# Nanobody replacements against a DUF5069 domain-containing protein

The target is a DUF5069 domain-containing protein from Verrucomicrobiota.

Target sequence: MSFPIRSPRDTVGGIMVFGRILDKIRLNASEGLPPGYHLGIIAGKRTFDDRVCTLLGVTFEALSARVLDGGTDEELLEWCFQNGRKPDPEHIELFNGFMMKRGWRDVATSGLIQQRAEAGLGHREDLVTFFDLMDTEEGRAA

Starting nanobody, numbered sequentially along the chain: QVQLVESGGGLVQPGRSLRLSCAASGYPVSWLVNAWYRQAPGKQRELVASIEPSGDTYYADSVKGRFTISRDNGKNTVYLQMNSLKPEDTAVYYCNVKRKEYWGQGTQVTVSS

Predicted structure:
Amino acid sequence: MSFPIRSPRDTVGGIMVFGRILDKIRLNASEGLPPGYHLGIIAGKRTFDDRVCTLLGVTFEALSARVLDGGTDEELLEWCFQNGRKPDPEHIELFNGFMMKRGWRDVATSGLIQQRAEAGLGHREDLVTFFDLMDTEEGRAA
Amino acid sequence: QVQLVESGGGLVQPGRSLRLSCAASGYPVSWLVNAWYRQAPGKQRELVASIEPSGDTYYADSVKGRFTISRDNGKNTVYLQMNSLKPEDTAVYYCNVKRKEYWGQGTQVTVSS
């Protein structure tokens, strides 16, 4: 009964969101994504999937194809390092910090507030980042 | 494919009750926030109630204490129990999952003497 995609806060090799992308790719190939969920690139938007792929120097298409050949999360991250780049620890820290705070006092705040309201959670003013919203609407937040 | 089908609307007198049902297919109702909205003629669609995967619920002030949202995971159905109905509850009621992408066709509720 639990939601089939992990929290964006969960890490693989210290990198947030990556494991979530792997879950989405795998799920899309088997049962399909939950309502309203998307993979990869959306025209005109810097999706979280796009930002992870930019960090790792791979295209979403290449990552998706590689994931479908199998392997562990750690093997897939290592593949990204070999076929793109391995970010240094400071770059990972900056990336994680940016991602976990996205929507709080930044240019995406109005979009967060709109999406929160459209999710039926407009009253939940404690949800101040997209990570907060995702964890709550997916049943992980207490 | 995701489908949401509302039922249970009708014409009732003030003070009576109705139970709306939203039969969902294509996803388990326990995975995501499910909500009931309503739209009266000439007004914007408004949130009435929502239920989170955790089971936590929310109600608009205008319906609090009178309406109860619930779900039955075995039947993959979300309910809105509407008690002590008032003429101002007259609207088309819609169920919704995941923002504005997935809506049912709506069910009319009319409360008049």

All structures here are predicted, and every outcome is computed from their interfaces rather than measured.

## Round 1: p.Val33Asp + p.Tyr58Phe

With p.Val33Asp in CDR1 and p.Tyr58Phe in CDR2, the design ranks far worse than the starting nanobody, which remains the baseline. Val33 lies against the target's Leu121 and Glu137, and Tyr58 against its His123, but the variant cannot be placed reliably on the target. A carboxylate between a leucine and a glutamate is a plausible culprit, although the effects of the two replacements cannot be separated.

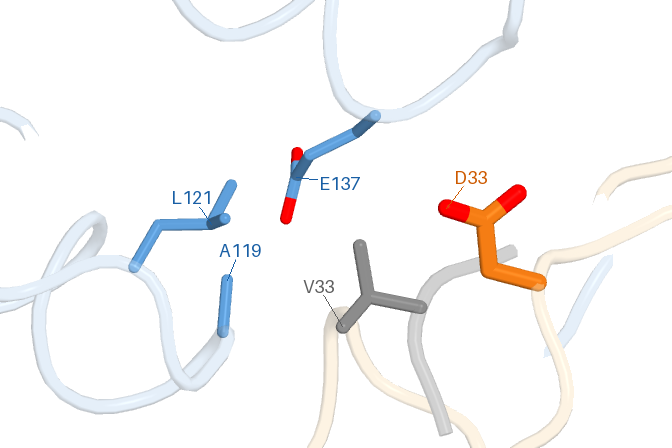
Close-up of p.Val33Asp, with the old side chain in gray, the new one in orange and the target's Ala119, Leu121 and Glu137 in blue. Here and below, any dashes link polar atoms that lie close in one sampled model; the text follows the consensus of the predictions, so the two can differ.

## Round 2: p.Tyr102Ile

The CDR3 replacement p.Tyr102Ile leaves the ranking about the same and is not kept. Tyr102 rests on the target's Pro35, which isoleucine only grazes, while the binder's Trp31 picks up a hydrogen bond to the backbone of target Ser2. The tyrosine contact seems dispensable, perhaps because several other binder residues also surround Pro35.

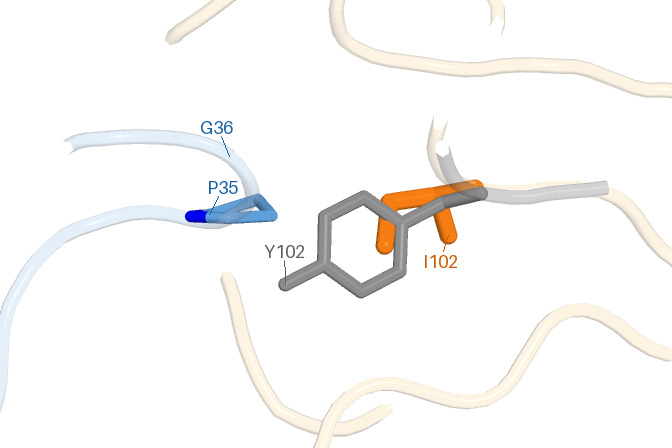
Close-up of p.Tyr102Ile with target Pro35 and Gly36.

## Round 3: p.Trp31Phe

In CDR1, p.Trp31Phe ranks better and becomes the baseline. Tryptophan contacts the target's Phe3, Pro4 and Pro34. Phenylalanine gives up Pro34 but lies along the target's N-terminus from Met1 through Pro4. The smaller ring probably fits this largely nonpolar stretch more neatly while still offering an aromatic partner to Phe3.

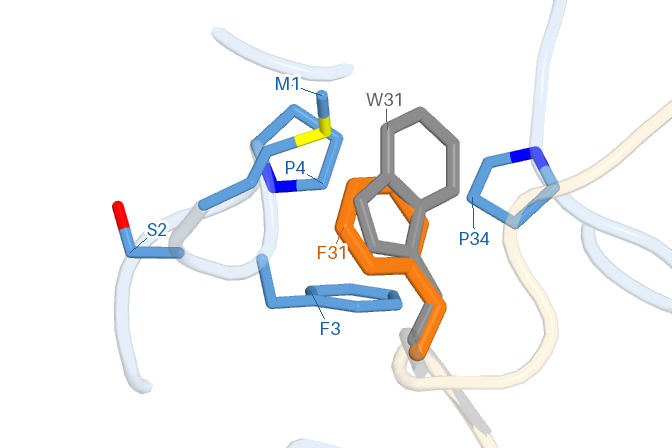
Close-up of p.Trp31Phe with target Met1, Ser2, Phe3, Pro4 and Pro34.

## Round 4: p.Phe31Gln

At the same position, p.Phe31Gln is expected to hurt badly, so Phe31 stays. Glutamine hydrogen-bonds to the backbone of target Ser2 and still meets Phe3, but no longer covers Met1 or Pro4. Next door, the binder's Leu32 loses target Phe3 and Tyr37, though its Tyr27 gains target Pro34. The new hydrogen bond appears to be poor compensation for the lost nonpolar surface.

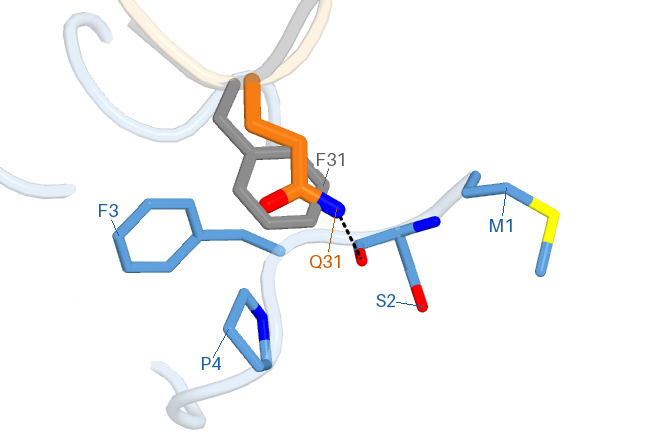
Close-up of p.Phe31Gln with target Met1, Ser2, Phe3 and Pro4.

## Round 5: p.Lys98Arg

The design ranks better with p.Lys98Arg in CDR3, and this replacement joins Phe31 in the baseline. Lysine runs along the target's Pro35–Tyr37 loop and forms a salt bridge with its Glu137. Arginine preserves the salt bridge and the Tyr37 contact, and adds hydrogen bonds to the backbone of Pro35 and Gly36. The likely advantage is that its guanidinium group can serve the loop's carbonyls and the carboxylate at once.

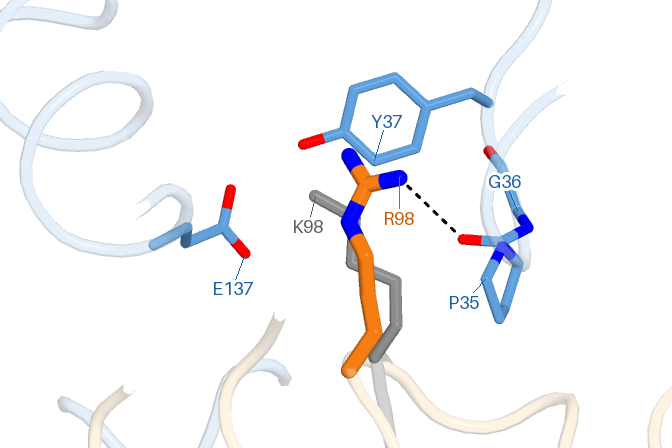
Close-up of p.Lys98Arg with target Pro35, Gly36, Tyr37 and Glu137.

## Round 6: p.Ser50Tyr

Introducing p.Ser50Tyr in CDR2 makes the design rank far worse, and it is discarded. Ser50 hydrogen-bonds to the backbone of the target's Gly120, whereas the tyrosine variant yields no trustworthy complex. A serine reaching the main chain implies a close approach, which probably leaves no room for an aromatic ring.

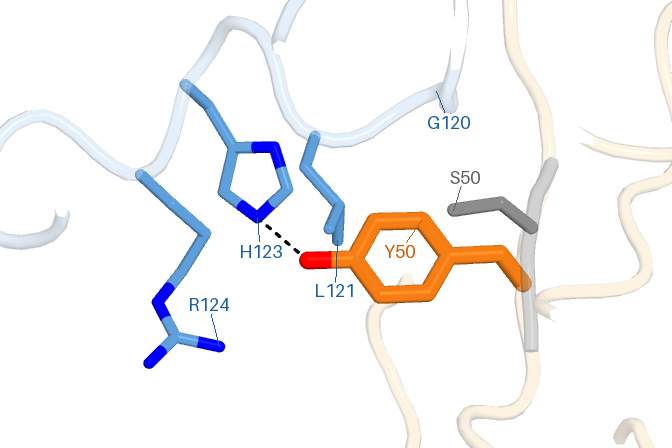
Close-up of p.Ser50Tyr with target Gly120, Leu121, His123 and Arg124.

## Round 7: p.Val33Tyr + p.Glu101Asn

Together, p.Val33Tyr in CDR1 and p.Glu101Asn in CDR3 are expected to hurt severely, and neither is kept. In the baseline, Val33 sits against target Leu121, while Glu101 only brushes target Gly36. The variant's position on the target is too uncertain to interpret. Crowding at position 33 is the natural suspicion, since Glu101 is so peripheral, but the pairing leaves that unproven.

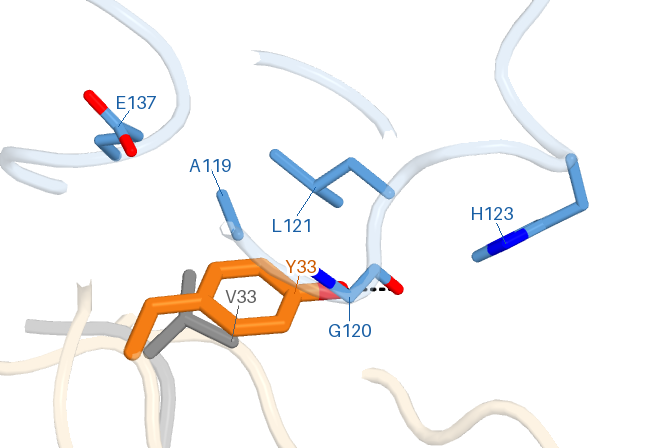
Close-up of p.Val33Tyr with target Ala119, Gly120, Leu121, His123 and Glu137.

## Round 8: p.Leu32Arg + p.Arg98Asn

The combination of p.Leu32Arg in CDR1 and p.Arg98Asn in CDR3 ranks worse, so the baseline holds. Leu32 nestles among the target's Phe3, Pro35 and Tyr37. Arg32 keeps Phe3, hydrogen-bonds to Tyr37 and forms a salt bridge with target Glu137, but leaves Pro35. Asn98 retains only the hydrogen bond to the Pro35 backbone.

The salt bridge has thus moved from one binder loop to another. The binder's Val33 and Arg99 gain contacts, but its Phe31, Pro53 and Val97 lose target Ser2, Glu138 and Pro35, respectively. A charge may sit awkwardly in leucine's nonpolar niche, though either replacement could be responsible.

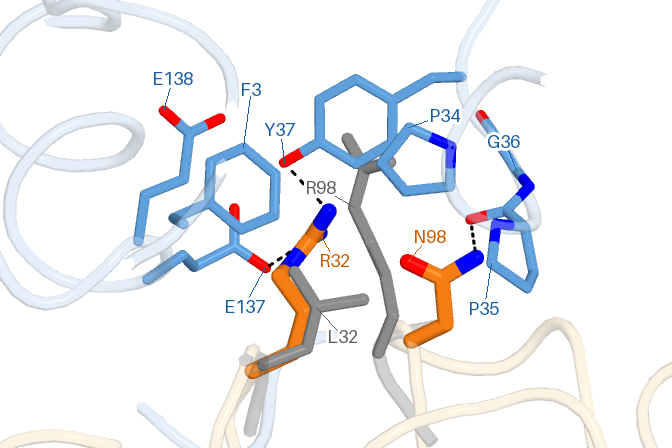
Close-up of p.Leu32Arg + p.Arg98Asn with target Phe3, Pro35, Gly36, Tyr37 and Glu137.

## Round 9: p.Ser54Leu + p.Arg98Asn

Pairing p.Ser54Leu in CDR2 with p.Arg98Asn in CDR3 is expected to help, and both enter the baseline. Ser54 has no consistent partner, whereas leucine reaches Gly139, Ala141 and Ala142 in the target's C-terminal tail. Asn98 again keeps the hydrogen bond to the target's Pro35 backbone, giving up Gly36, Tyr37 and the Glu137 salt bridge. The binder's Val33 gains contact with that glutamate.

Leucine's cover of the small, nonpolar tail residues is an attractive explanation, but neither replacement is tested alone. We can say that a positive charge at position 98 is not required for a better ranking.

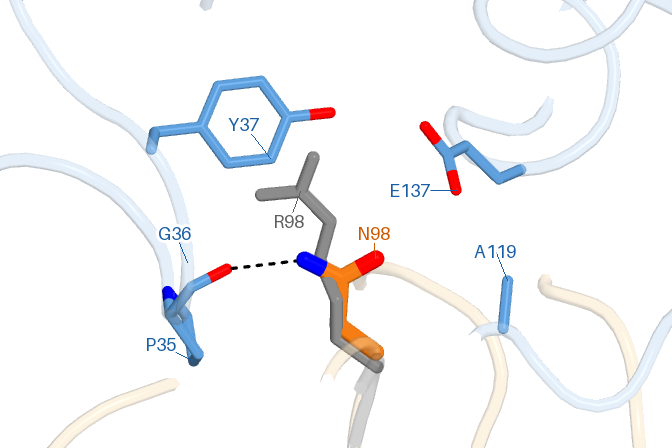
Close-up of p.Arg98Asn with target Pro35, Gly36, Tyr37, Ala119 and Glu137.

## Round 10: p.Phe31Ser

Back in CDR1, p.Phe31Ser ranks far worse and is dropped. Where phenylalanine spans target Met1 to Pro4, serine makes only glancing contact with Phe3, Glu137 and Glu138. The binder's Leu32 also comes away from target Tyr37 and Glu137. Serine is presumably too small and polar to cover the N-terminus or support its neighbor.

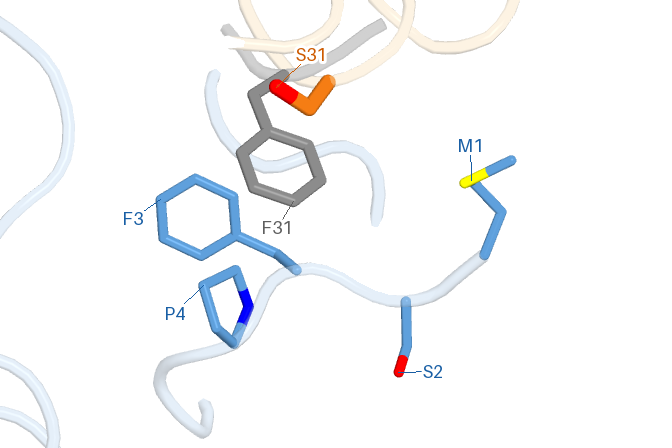
Close-up of p.Phe31Ser with target Met1, Ser2, Phe3 and Pro4.

## Round 11: p.Phe31Glu

A large drop in rank follows p.Phe31Glu, so phenylalanine is retained. Of the target's N-terminal residues, glutamate keeps only Phe3. The binder's Leu32 loses target Glu137 and its Ser50 loses packing with target Gly120, although the binder's framework Tyr37 gains a hydrogen bond to the backbone of target Ala117. Glutamate has length, but its charged tip probably suits this nonpolar patch poorly.

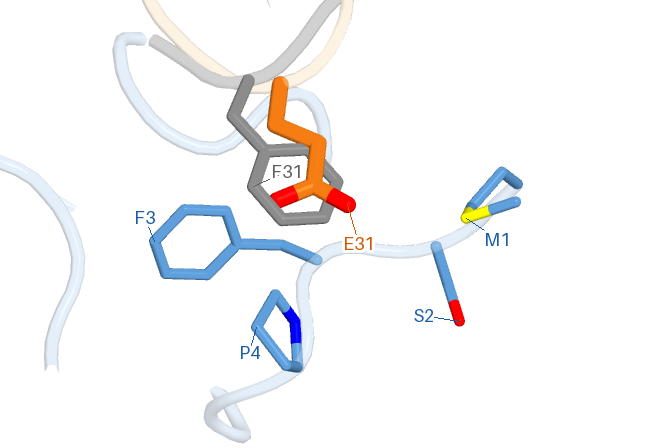
Close-up of p.Phe31Glu with target Met1, Ser2, Phe3 and Pro4.

## Round 12: p.Tyr27Thr + p.Pro53Thr

The design carrying p.Tyr27Thr in CDR1 and p.Pro53Thr in CDR2 ranks far worse, leaving the baseline unchanged. Tyr27 leans on target Pro35, and Pro53 fits against target Glu137, Glu138 and Gly139, where a helix ends. With both threonines, no dependable binding arrangement emerges. Losing an aromatic contact and freeing a proline-restrained loop could each matter, and this round cannot apportion the cost.

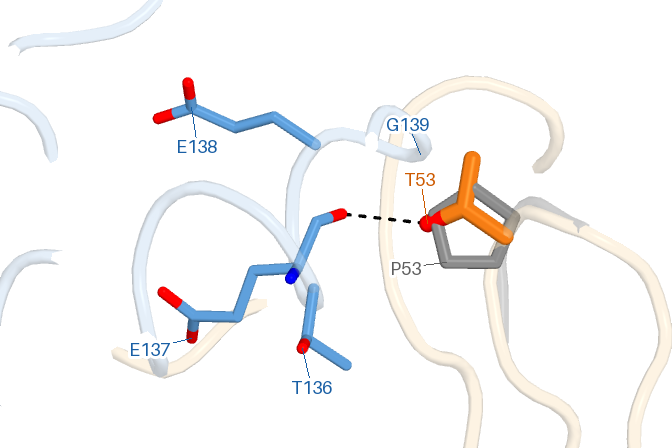
Close-up of p.Pro53Thr with target Thr136, Glu137, Glu138 and Gly139.

## Round 13: p.Asn98Pro

In CDR3, p.Asn98Pro is expected to hurt greatly and is not adopted. Asparagine's hydrogen bond to the target's Pro35 backbone disappears, and proline just skims target Glu118. The losses spread: the binder's Leu32 leaves Pro35, and its Leu47 and Ser50 lose packing with target Gly120. Unlike lysine, arginine or asparagine, proline cannot donate a hydrogen bond, and its constrained backbone may also shift how the nanobody sits.

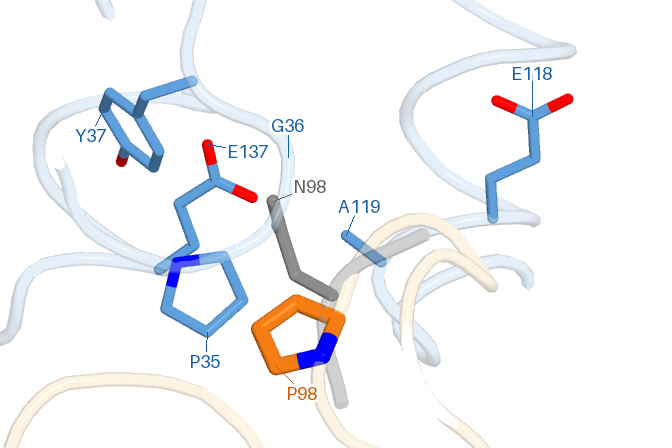
Close-up of p.Asn98Pro with target Pro35, Gly36, Tyr37, Glu118, Ala119 and Glu137.

## Round 14: p.Leu32Ala

Shortening a CDR1 side chain with p.Leu32Ala gives a design that ranks worse, so leucine stays. Leu32 contacts the target's Phe3, Pro35, Tyr37 and Glu137, sharing a main-chain hydrogen bond with the last. Alanine keeps only a faint contact with Glu137. The binder's Pro53, Leu54 and Val97 also lose contacts, while its Tyr27 and Arg99 gain others. Leucine's bulk seems to tie together parts of the target that are distant in sequence.

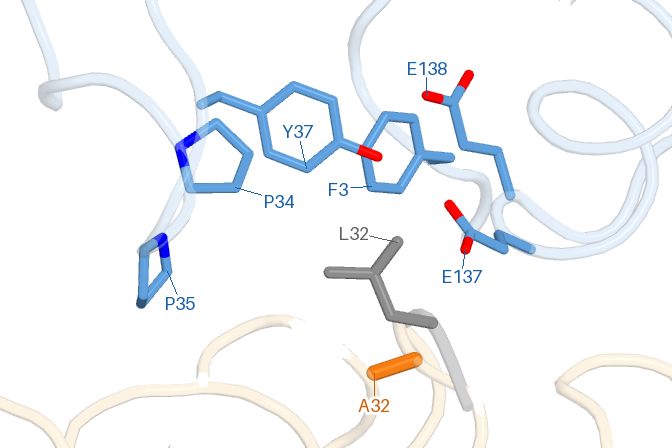
Close-up of p.Leu32Ala with target Phe3, Pro34, Pro35, Tyr37, Glu137 and Glu138.

## Round 15: p.Phe31Leu

The CDR1 replacement p.Phe31Leu is expected to hurt, and the baseline stands. Leucine still covers target Met1, Ser2 and Phe3 but misses Pro4. The binder's Leu32 loses target Phe3, Tyr37 and Glu137, while its Tyr27 gains target Pro34. The penalty is milder than for glutamine, serine or glutamate, suggesting that hydrophobicity supplies part of what this site needs and a flat ring of suitable size supplies more.

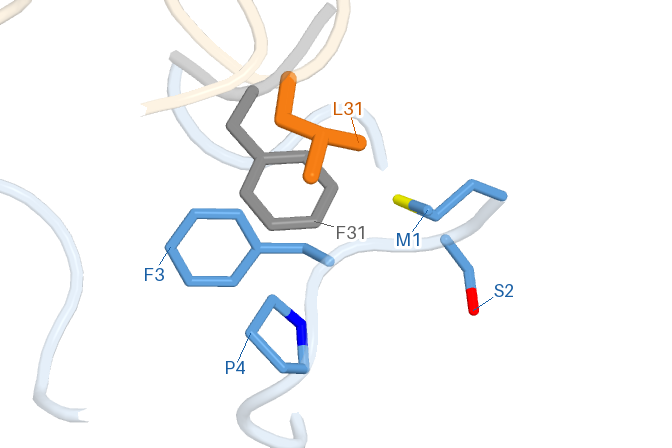
Close-up of p.Phe31Leu with target Met1, Ser2, Phe3 and Pro4.

## Round 16: p.Pro53Ser

With p.Pro53Ser in CDR2, the design ranks worse and is set aside. Proline's close fit against target Glu137, Glu138 and Gly139 becomes marginal with serine, and the binder's Val33 loses Glu137 too. The ring probably provides both contact surface and loop shape. That reading also fits the threonine variant in round 12, although Tyr27 changes there as well.

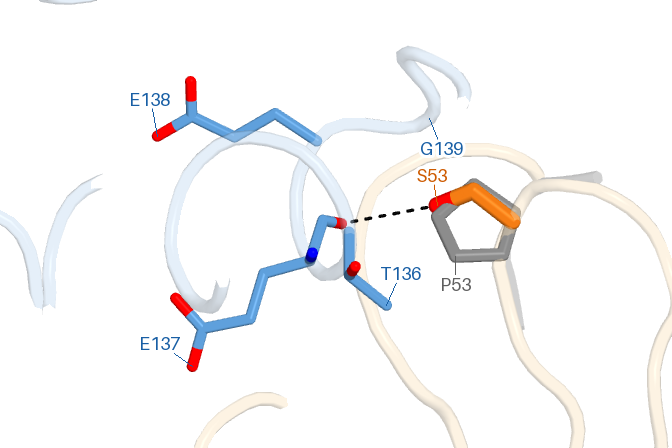
Close-up of p.Pro53Ser with target Thr136, Glu137, Glu138 and Gly139.

## Round 17: p.Arg99Gly

Removing a CDR3 side chain through p.Arg99Gly makes the design rank far worse, and arginine is kept. Arg99 lies against Gln115 on a target helix, whereas glycine only just reaches Glu118 and Ala119. That contact change hardly explains so large a fall. Glycine may loosen CDR3, or the loss of positive charge near the target's glutamates may matter.

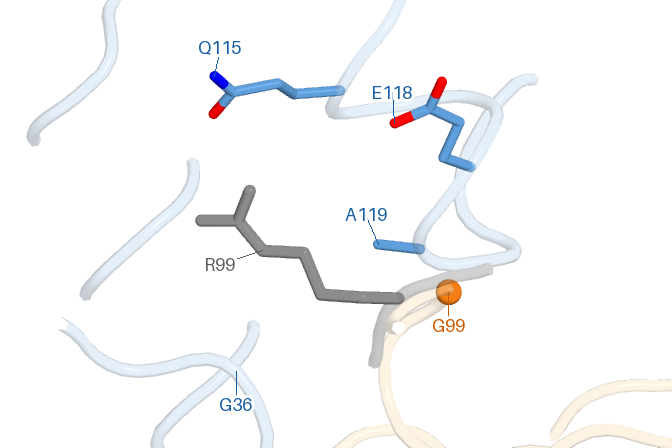
Close-up of p.Arg99Gly with target Gly36, Gln115, Glu118 and Ala119.

## Round 18: p.Tyr58Asn

In CDR2, p.Tyr58Asn ranks worse and is not carried forward. Tyrosine rests against the target's His123. Asparagine maintains contact and adds a hydrogen bond to it, and the binder's Arg99 gains target Glu118, so the contacts alone do not account for the decline. A broad aromatic face may simply suit the histidine better than a small amide does.

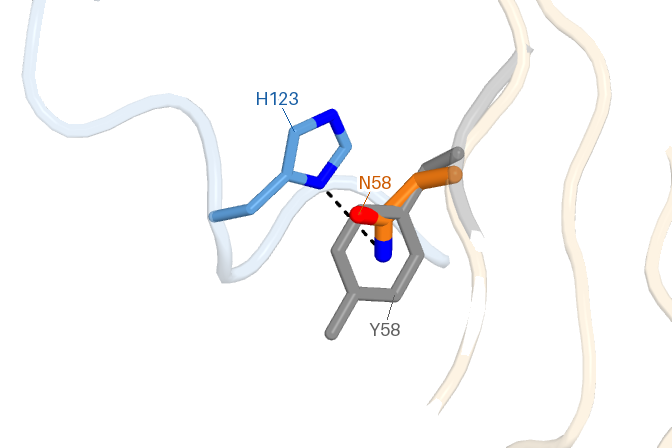
Close-up of p.Tyr58Asn with target His123.

## The resulting design

The best design is the baseline from round 9, which differs from the start by p.Trp31Phe + p.Ser54Leu + p.Lys98Asn. It ranks far better than the starting nanobody, and its interface is predicted with confidence.

Final sequence: QVQLVESGGGLVQPGRSLRLSCAASGYPVSFLVNAWYRQAPGKQRELVASIEPLGDTYYADSVKGRFTISRDNGKNTVYLQMNSLKPEDTAVYYCNVNRKEYWGQGTQVTVSS

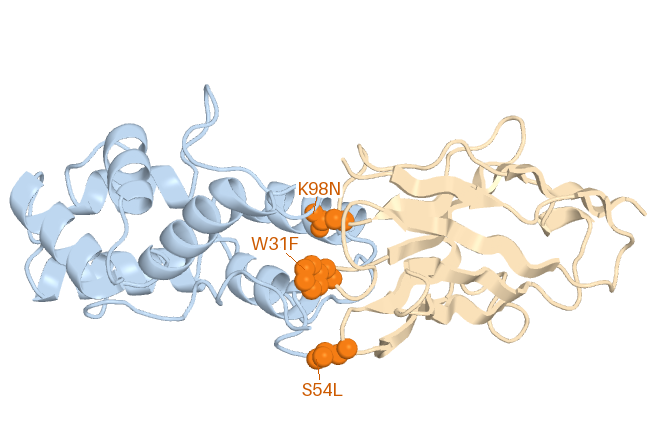
The whole final complex, with the target in pale blue, the binder in pale orange and side chains that differ from the start as orange spheres.

## What this target wants from a binder

The predictions favor close nonpolar contact from CDR1. Position 31 does best with phenylalanine against the target's N-terminus; tryptophan and leucine rank lower, and the polar or charged residues tried rank far lower. Position 32 favors leucine's bulk among target Phe3, Pro35, Tyr37 and Glu137. Valine is the safest choice at 33, near target Leu121, though its alternatives appear only in pairs.

In CDR2, the predictions favor a small Ser50 at the target's Gly120 backbone, a rigid Pro53 at the helix end and an aromatic Tyr58 beside target His123. Leu54 covers the target's tail and is favored together with Asn98. The binder's Glu52 keeps its salt bridge with target Arg124, but its importance is untested.

In CDR3, position 98 appears to want a hydrogen-bond donor for the target's Pro35 backbone, with charge optional. Arg99 is worth preserving, while position 102 tolerates isoleucine.

The predictions argue against bulk at 50, proline at 98, glycine at 99 and shrinking Leu32. Above all, they discourage trading a well-fitted ring or nonpolar side chain for a new polar contact: Gln31 and Asn58 each gain a hydrogen bond, and both designs rank worse.